# A nanobody against Nosema dynein light chain

The nanobody covered a patch of Nosema dynein light chain made mostly of loops, bordered by helix and strand. Aromatic and aliphatic side chains lay exposed there among lysines and glutamates. The structures were all models, and every verdict on binding is a forecast drawn from a computed assessment of the interface, with nothing measured.

Target sequence: MSDAQSVKEDKKESKEEPKNDEPVIEFDKSKKFPEEIKEEVRKALLPMLSKPSPTTISKNLVSMLNKKFGNGWNVVTGGHFSGSFTYIEGFYTECKVKDLVISIFKIYIPQK

Starting nanobody: EVQLVESGGGLVQAGGSLRLSCVASGIINDLEEMAWYRQPPGNERDWVATIIDRIKAYADSVKGRFTVSRDNAKNTLYLQMNSLEPEDTATYYCWDHQRRIWGQGTLVTVSS

Modelled complex:
């Protein structure tokens, strides 16, 4: 059974320990997205979080995703935005880190 | 031209298993971006599973019970369905993202 869309319970570290202040990268639990790709996104994001730049985050994630998981990836990074995207089912997610929301999705690319 | 032909559907009791196949005809170099969808009677077509290269994604309703896989030597996509429930009753279709073609479908009926 799918979980509620709230991510508050993964803050089950319960928000009491701000020490060891590694930024928390939280993926939207209501989105079906491969765990292997989430892990690569976390690895690529962490070094960028000391000086976060939405443009750099989007560019570097797209480059990494296209290289590792095939072409057609798109990344939108910002504070407050809304959008509507066409994507391959199972290949859309959002994650939050600090004040940023990062939408990550793969679209169909016609055969070359 | 490439065509997709599903097979393996049938009548099965709840708790049972079926394995669906989707065979691609014609000369094909890869089936890298493939999916399974299903259409329950009287309803819209629902996403079931996607495989892109080796990465797999599943709808919540089938996660843990269904497995998508591919045998490139046989140009065949599979859907292994275990622990079937009456709600899995549907016509199952395979979808080729690159070529944007559907198979003709195979009916699965799960009786209680």
């Amino acid at each position: 059974m799918s979980d509620a869309q709230s991510v508050k319970e993964d803050k089950k570290e319960s928000k009491e320990e701000p020490k060891n202040d590694e930024p928390v990268i939280e993926f939207d639990k209501s989105k079906k997205f491969p765990e292997e790709i989430k892990e690569e996104v976390r690895k690529a994001l962490l070094p960028m979080l000391s000086k976060p730049s939405p443009t750099t985050i989007s560019k570097n994630l797209v480059s990494m995703l296209n290289k590792k998981f095939g072409n057609g990836w798109n990344v939108v990074t910002g504070g407050h935005f809304s959008g509507s995207f066409t994507y391959i089912e199972g290949f859309y997610t959002e994650c939050k880190v600090k004040d940023l929301v990062i939408s990550i999705f793969k679209i169909y690319i016609p055969q070359k | 031209e490439v065509q997709l032909v599903e097979s393996g559907g049938g009548l099965v009791q709840a708790g049972g298993s079926l394995r669906l196949s989707c065979v691609a005809s014609g000369i094909i170099n890869d089936l890298e971006e493939m999916a399974w969808y299903r259409q329950p009677p009287g309803n819209e077509r629902d996403w079931v599973a996607t495989i892109i290269d080796r990465i797999k994604a599943y709808a919540d309703s089938v996660k843990g019970r269904f497995t998508v896989s591919r045998d490139n030597a046989k140009n065949t996509l599979y859907l292994q369905m275990n622990s079937l429930e009456p709600e899995d009753t549907a016509t199952y279709y395979c979808w080729d993202h690159q070529r944007r073609i559907w198979g003709q479908g195979t009916l699965v009926t799960v009786s209680s």

Numbering runs sequentially along each chain rather than by an antibody scheme, and swaps always refer to the binder.

At the start, the binder's CDR2 lay across target Phe91, with Ile55 reaching the helix residues Ile37 and Phe69. CDR3 rested on target Ile88 and Tyr108, framework Trp47 packed against target Lys32, Glu89 and Gly90, and Glu33 in CDR1 formed a salt bridge with target Lys106.

## Step 1: E33G/I55L

With E33G/I55L, the nanobody was predicted to bind far better than the starting design. Glycine at 33 gave up the salt bridge to target Lys106 and only grazed Tyr108. In CDR2, Leu55 kept the hydrophobic contacts with target Ile37, Phe69 and Phe91 but left Pro34.

Nearby, binder Glu32 gained packing on target Gln111 and binder Ile52 shifted from Ile88 to Tyr108, while binder Gln98 lost a backbone hydrogen bond to Tyr108. Removing the glutamate may have let the loops settle differently, though neither swap was tested alone. This became the current lead.

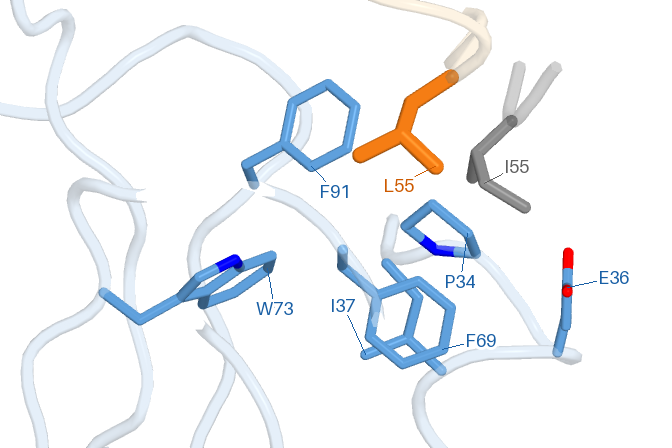
I55L beside target Ile37, Phe69 and Phe91, with the old side chain in gray, the new one in orange and target residues in blue. Throughout, dashed lines are the polar contacts of just the one model drawn; a bond that most other predictions lack is treated as absent in the text.

## Step 2: E32D/T50H

E32D/T50H made the modelled interaction much weaker, and no reliable pose emerged. In the current lead, binder Glu32 hydrogen-bonded to target Tyr108 and Gln111, while Thr50 in CDR2 bonded to the backbone of target Glu89 and packed on Phe91. Aspartate might have fallen short, or histidine might have crowded the threonine's site. Both were dropped.

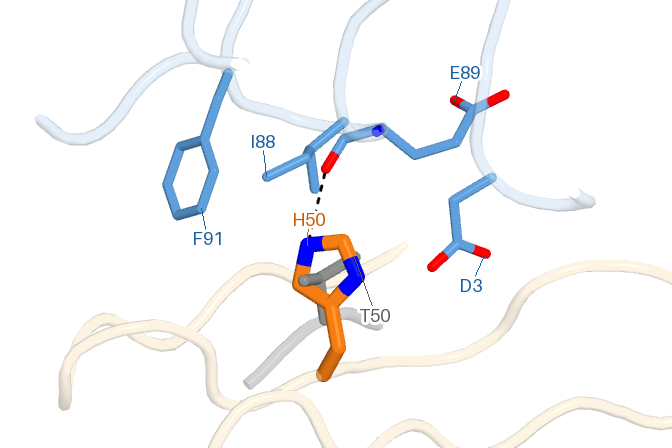
T50H near target Ile88, Glu89 and Phe91.

## Step 3: I52L/Y58N/Q98H

Predicted affinity decreased with I52L/Y58N/Q98H. Leu52 stayed on target Phe91 and Lys106 but traded Tyr108 for Ile88. Asn58, like the tyrosine, hardly reached target Lys32. In CDR3, His98 preserved the hydrogen bond to target Tyr108 and added packing on Pro110. These contacts did not explain the decline, and the current lead stood.

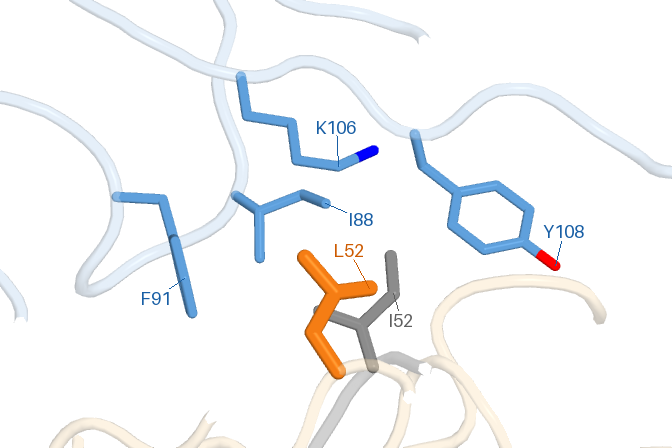
I52L among target Ile88, Phe91, Lys106 and Tyr108.

## Step 4: I52L/D53A/A57T

The I52L/D53A/A57T variant was expected to be a weaker binder. Leu52 added target Ile88 to its partners, Ala53 lost the aspartate's faint contacts, and Thr57 extended from target Gly90 and Phe91 to Phe33 and Pro34. Binder Arg54 even gained a salt bridge with target Glu36. A broader footprint evidently did not guarantee a better fit, and none of the swaps was kept.

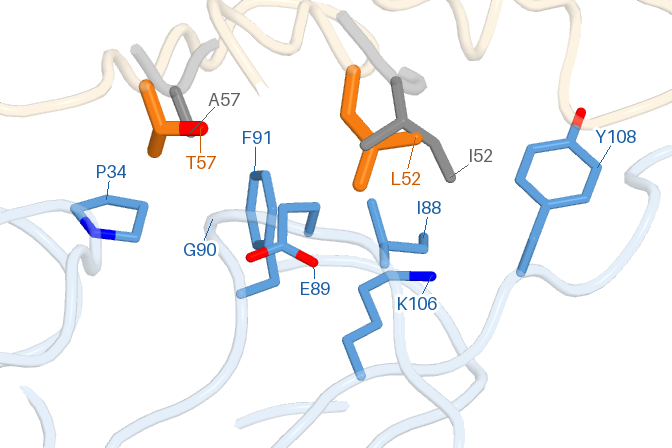
I52L and A57T with target Pro34, Ile88, Gly90, Phe91 and Tyr108.

## Step 5: L55I/Y58H

L55I/Y58H was predicted to bind worse. Restoring isoleucine at 55 recovered target Pro34, and binder Ile52 moved back from target Tyr108 to Ile88. His58 remained peripheral. This partial return to the starting arrangement suggested that leucine's branching suited the site better, although the second swap left that uncertain. The current lead kept Leu55.

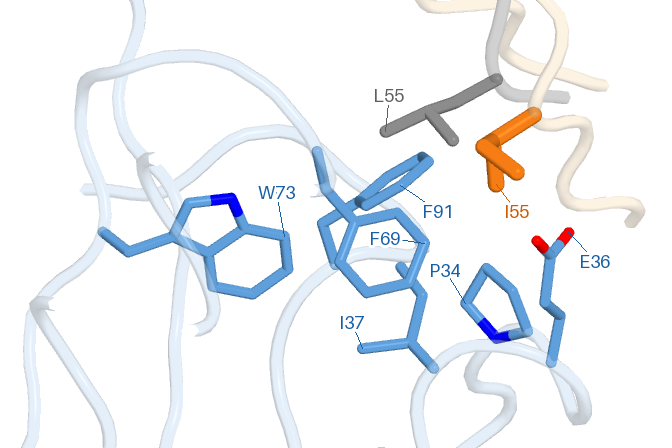
L55I against target Pro34, Ile37, Phe69 and Phe91.

## Step 6: G33F/Y58W

For G33F/Y58W, predicted affinity fell sharply, and the binder could not be placed with confidence. Gly33 had sat just beside target Tyr108, where a phenyl ring may not have had room. Tryptophan also added bulk at 58, near target Lys32, so the cause remained unresolved. The pair was discarded.

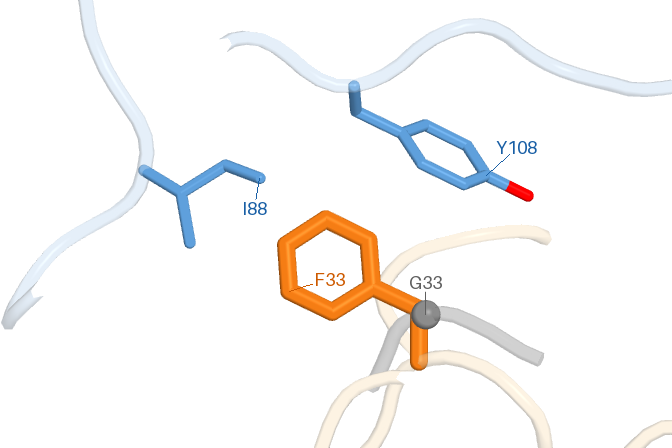
G33F near target Ile88 and Tyr108.

## Step 7: I52L/L55W

Combining I52L with L55W was expected to hurt. Leu52 touched the same target residues as the isoleucine. Trp55 stayed on target Phe69 and Phe91 and hydrogen-bonded to Glu36, but lost Ile37. An exposed polar bond may have been poor compensation for that hydrophobic contact, and the current lead was unchanged.

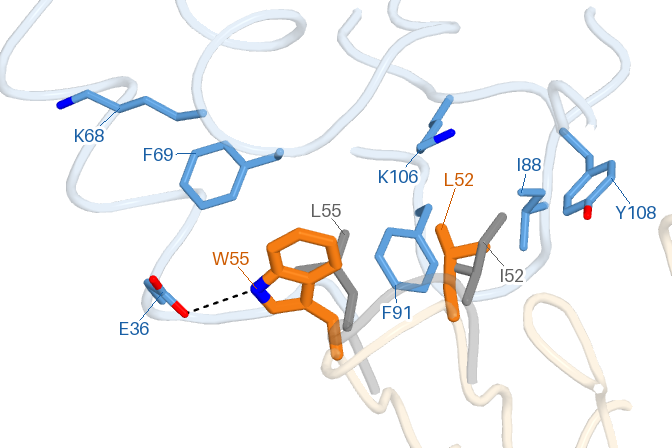
L55W and I52L with target Glu36, Phe69, Phe91, Lys106 and Tyr108.

## Step 8: E32R/L55Y/Y58F

E32R/L55Y/Y58F left predicted affinity about the same. Arg32 lost the glutamate's hydrogen bonds to target Tyr108 and Gln111, and Phe58 stayed marginal. Tyr55 covered target Pro34, Ile37, Phe69 and Phe91, so an aromatic ring could be accommodated there.

Elsewhere, binder Arg54 paired with target Glu36, and the binder gained packing on Ile88 and Pro110, while binder Ile52 left Lys106 and Ala57 left Phe91. Gains and losses may have cancelled. The current lead stayed.

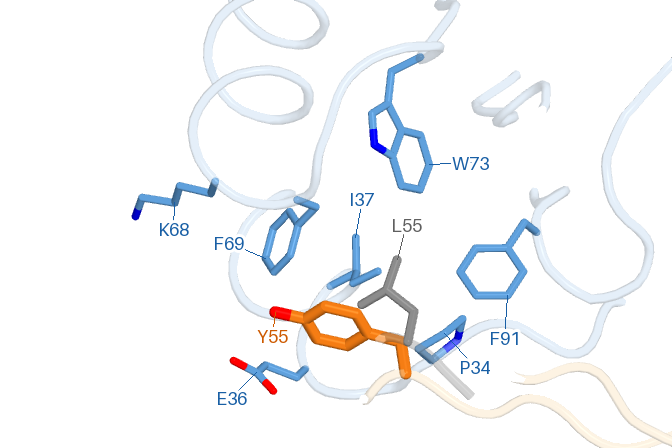
L55Y beside target Pro34, Ile37, Phe69 and Phe91.

## Step 9: Y58F/H97D

The modelled interaction became far weaker with Y58F/H97D. His97 in CDR3 had packed on target Ile88 and Tyr108, whereas Asp97 scarcely met either. Binder Glu32 also lost its packing on target Gln111, though Ala57 picked up Pro34. Since Phe58 had appeared without net harm in the previous step, the likelier cause was replacing a ring with a short, charged group on a nonpolar surface. Neither swap was retained.

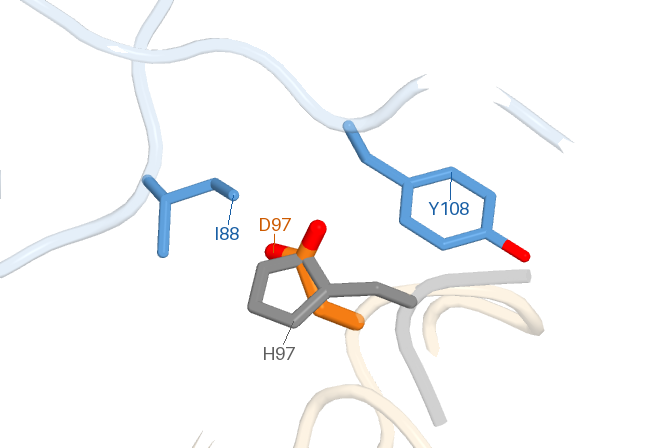
H97D next to target Ile88 and Tyr108.

## Step 10: L55V/A57Y

L55V/A57Y was expected to be a much weaker binder and yielded no dependable pose. Ala57 had lain against target Gly90 and Phe91, which probably left little space for tyrosine. Valine at 55 may also have been too short to span target Ile37, Phe69 and Phe91. The current lead held.

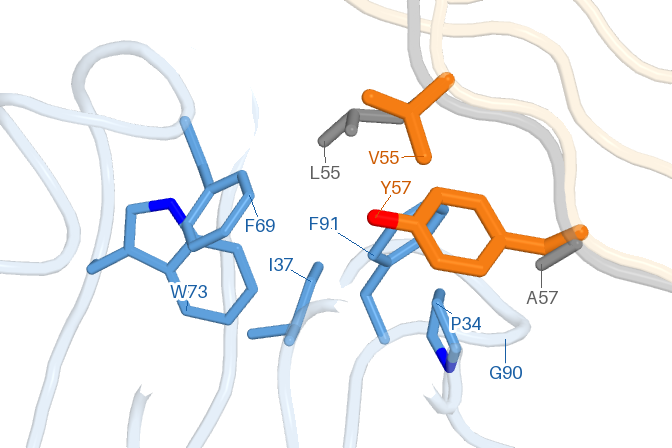
A57Y and L55V, laid onto the earlier design's pose, with target Pro34, Ile37, Phe69, Gly90 and Phe91.

## Step 11: K56Y/A57P

Predicted affinity dropped steeply with K56Y/A57P. Lys56 had brushed target Pro34 and Phe91, and Tyr56 made no lasting contact. Pro57 still packed on target Gly90 and Phe91, but binder Thr50 lost Phe91 and binder Glu32 lost packing on Gln111. Proline's constrained backbone may have distorted CDR2, and a new contact from binder Asp53 to target Gly70 did not compensate. Both swaps were set aside.

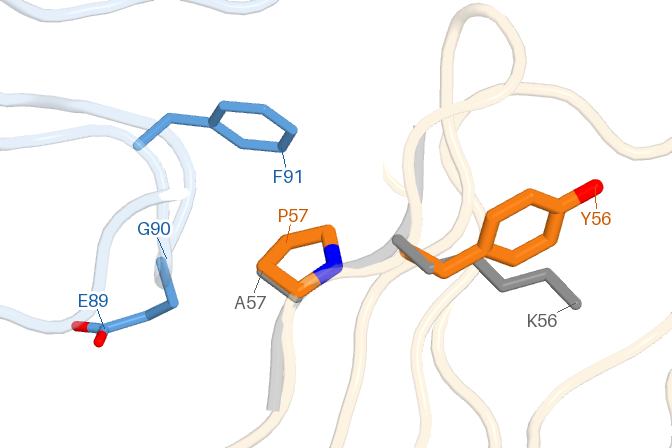
A57P and K56Y near target Glu89, Gly90 and Phe91.

## Step 12: D53Y/L55D

D53Y/L55D was predicted to bind far worse. Tyr53 did more than the aspartate had, packing on target Phe69, Gly70 and Gln111 and hydrogen-bonding to Gln111. Asp55, however, lost target Phe69 and brought a negative charge close to Glu36. Repulsion, together with the cost of stripping water from a carboxylate, probably dominated. The variant was not carried forward.

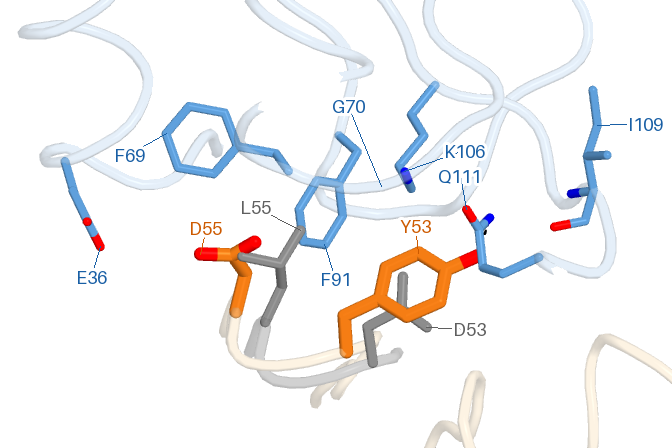
L55D and D53Y with target Glu36, Phe69, Gly70, Phe91 and Gln111.

## Step 13: I52M/K56M/Y58W

With I52M/K56M/Y58W, the modelled interaction got weaker. Met52 reached target Ile88 and kept Lys106 and Tyr108, but let go of Phe91. Met56 and Trp58 stayed at the fringe, like their predecessors. The longer, flexible chain at 52 may have fitted less snugly, and the current lead remained in place.

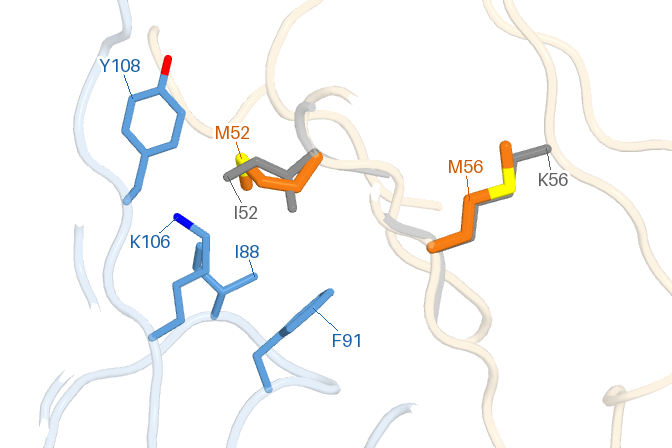
I52M and K56M with target Ile88, Phe91, Lys106 and Tyr108.

## Step 14: I52V/A57S

Predicted affinity increased with I52V/A57S. Although smaller than isoleucine, Val52 kept target Phe91, Lys106 and Tyr108 and added Ile88. Ser57 retained the alanine's packing, added target Pro34 and hydrogen-bonded to the backbone of Gly90. Binder Leu55 also reached target Lys106.

Compact side chains may have let CDR2 sit closer, with serine satisfying a backbone polar group at little cost in bulk. The swaps shared the credit, and both entered the current lead.

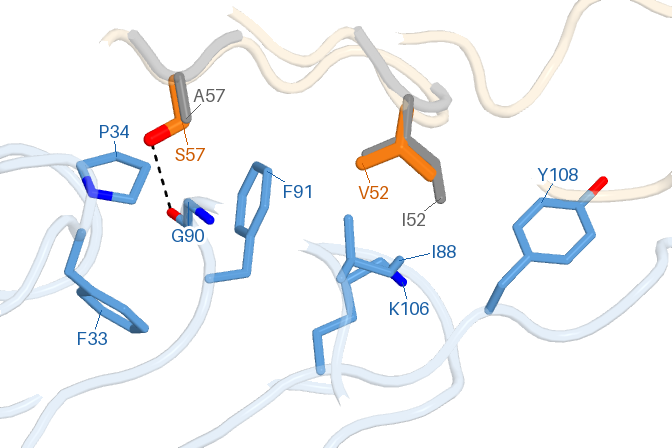
I52V and A57S with target Pro34, Ile88, Gly90, Phe91, Lys106 and Tyr108.

## Step 15: D53K/S57W

D53K/S57W was expected to hurt greatly, and the model found no convincing pose. In the current lead, Asp53 formed a salt bridge with target Lys106, which lysine would replace with like charges. Tryptophan would remove the serine's hydrogen bond to target Gly90 and probably overfill the space, as tyrosine may have done earlier. Both were rejected.

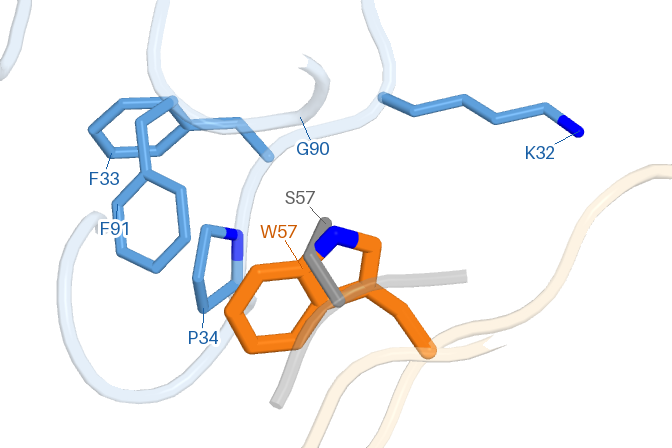
S57W near target Pro34, Gly90 and Phe91.

## Step 16: D30N/E32H/D53E

The D30N/E32H/D53E variant was expected to be a stronger binder. By this stage, binder Glu32 made only glancing contact with target Tyr108 and Gln111; His32 packed on both and hydrogen-bonded to Tyr108. Binder Gln98 gained packing on target Pro110 and Gln111, plus a bond to the Gln111 backbone.

Asn30 lost a faint contact with target Lys112, and Glu53 gave up the salt bridge to Lys106, merely skimming Phe69 and Gly70. A firmer hold on the target's C-terminal loop was the plausible explanation, though no swap was isolated. All three joined the current lead.

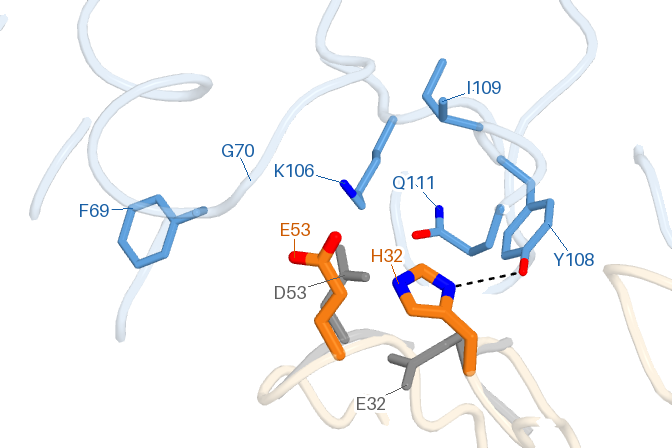
E32H and D53E with target Phe69, Gly70, Lys106, Tyr108 and Gln111.

## Step 17: E53Q/Q98T

E53Q/Q98T lowered predicted affinity. Gln53 remained marginal, now near target Gln111. Thr98 kept a hydrogen bond to target Tyr108 but no longer reached Pro110 or Gln111, and binder His32 lost its own bond to Tyr108. Threonine seemed too short to span this loop, and the current lead was retained.

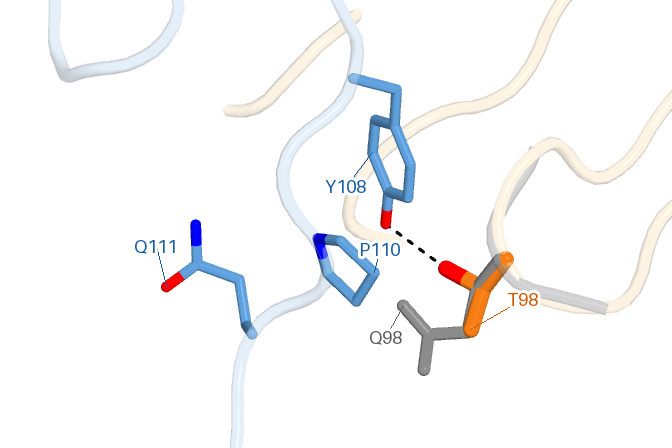
Q98T beside target Tyr108, Pro110 and Gln111.

## Step 18: E53D/W95N/H97N

E53D/W95N/H97N was predicted to bind worse, and was not kept. Asp53 restored the salt bridge with target Lys106, but Asn97 left Tyr108 and only just touched Ile88. Binder His32 lost its hydrogen bond to Tyr108, Val52 its packing there, and Gln98 its contact with target Pro110. As with aspartate, losing the ring at 97 appeared to loosen this region. Neither residue at 95 held a steady target contact, although the tryptophan might have supported CDR3 internally.

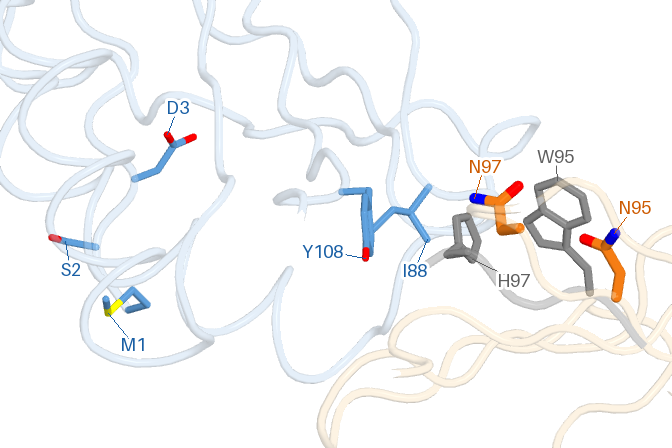
H97N and W95N with target Ile88 and Tyr108.

## The final design

The best design came from step 16 and carried D30N/E32H/E33G/I52V/D53E/I55L/A57S. It was predicted to bind far better than the start, with a confidently modelled interface.

Final nanobody: EVQLVESGGGLVQAGGSLRLSCVASGIINNLHGMAWYRQPPGNERDWVATIVERLKSYADSVKGRFTVSRDNAKNTLYLQMNSLEPEDTATYYCWDHQRRIWGQGTLVTVSS

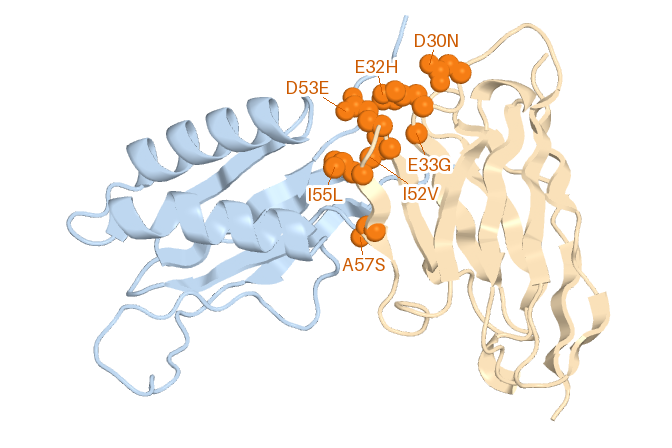
The whole final complex, with the target in pale blue, the binder in pale orange and side chains that differ from the start as orange spheres.

## What this target wants

The predictions favored close packing around target Phe91. That meant a compact, branched side chain at binder position 52, leucine at 55 reaching Ile37 and Phe69, and small residues at 50 and 57, where threonine and serine bonded to the backbone of target Glu89 and Gly90.

Around target Tyr108, they favored side chains that could both pack and hydrogen-bond, His32 and Gln98, along with the His97 ring against Ile88 and glycine at binder position 33. At the edges, binder Trp47 and Asp60 held target Lys32, and Arg54 met the Lys68 backbone and Phe69. Positions 56 and 58 offered little contact, and a salt bridge to target Lys106 was dispensable.

The modelled results argued against large rings at 33 or 57, proline at 57, longer or differently branched chains at 52, a negative charge at 55, and shorter polar residues at 97 or 98. Because the swaps always came in groups, each of these preferences remains an inference.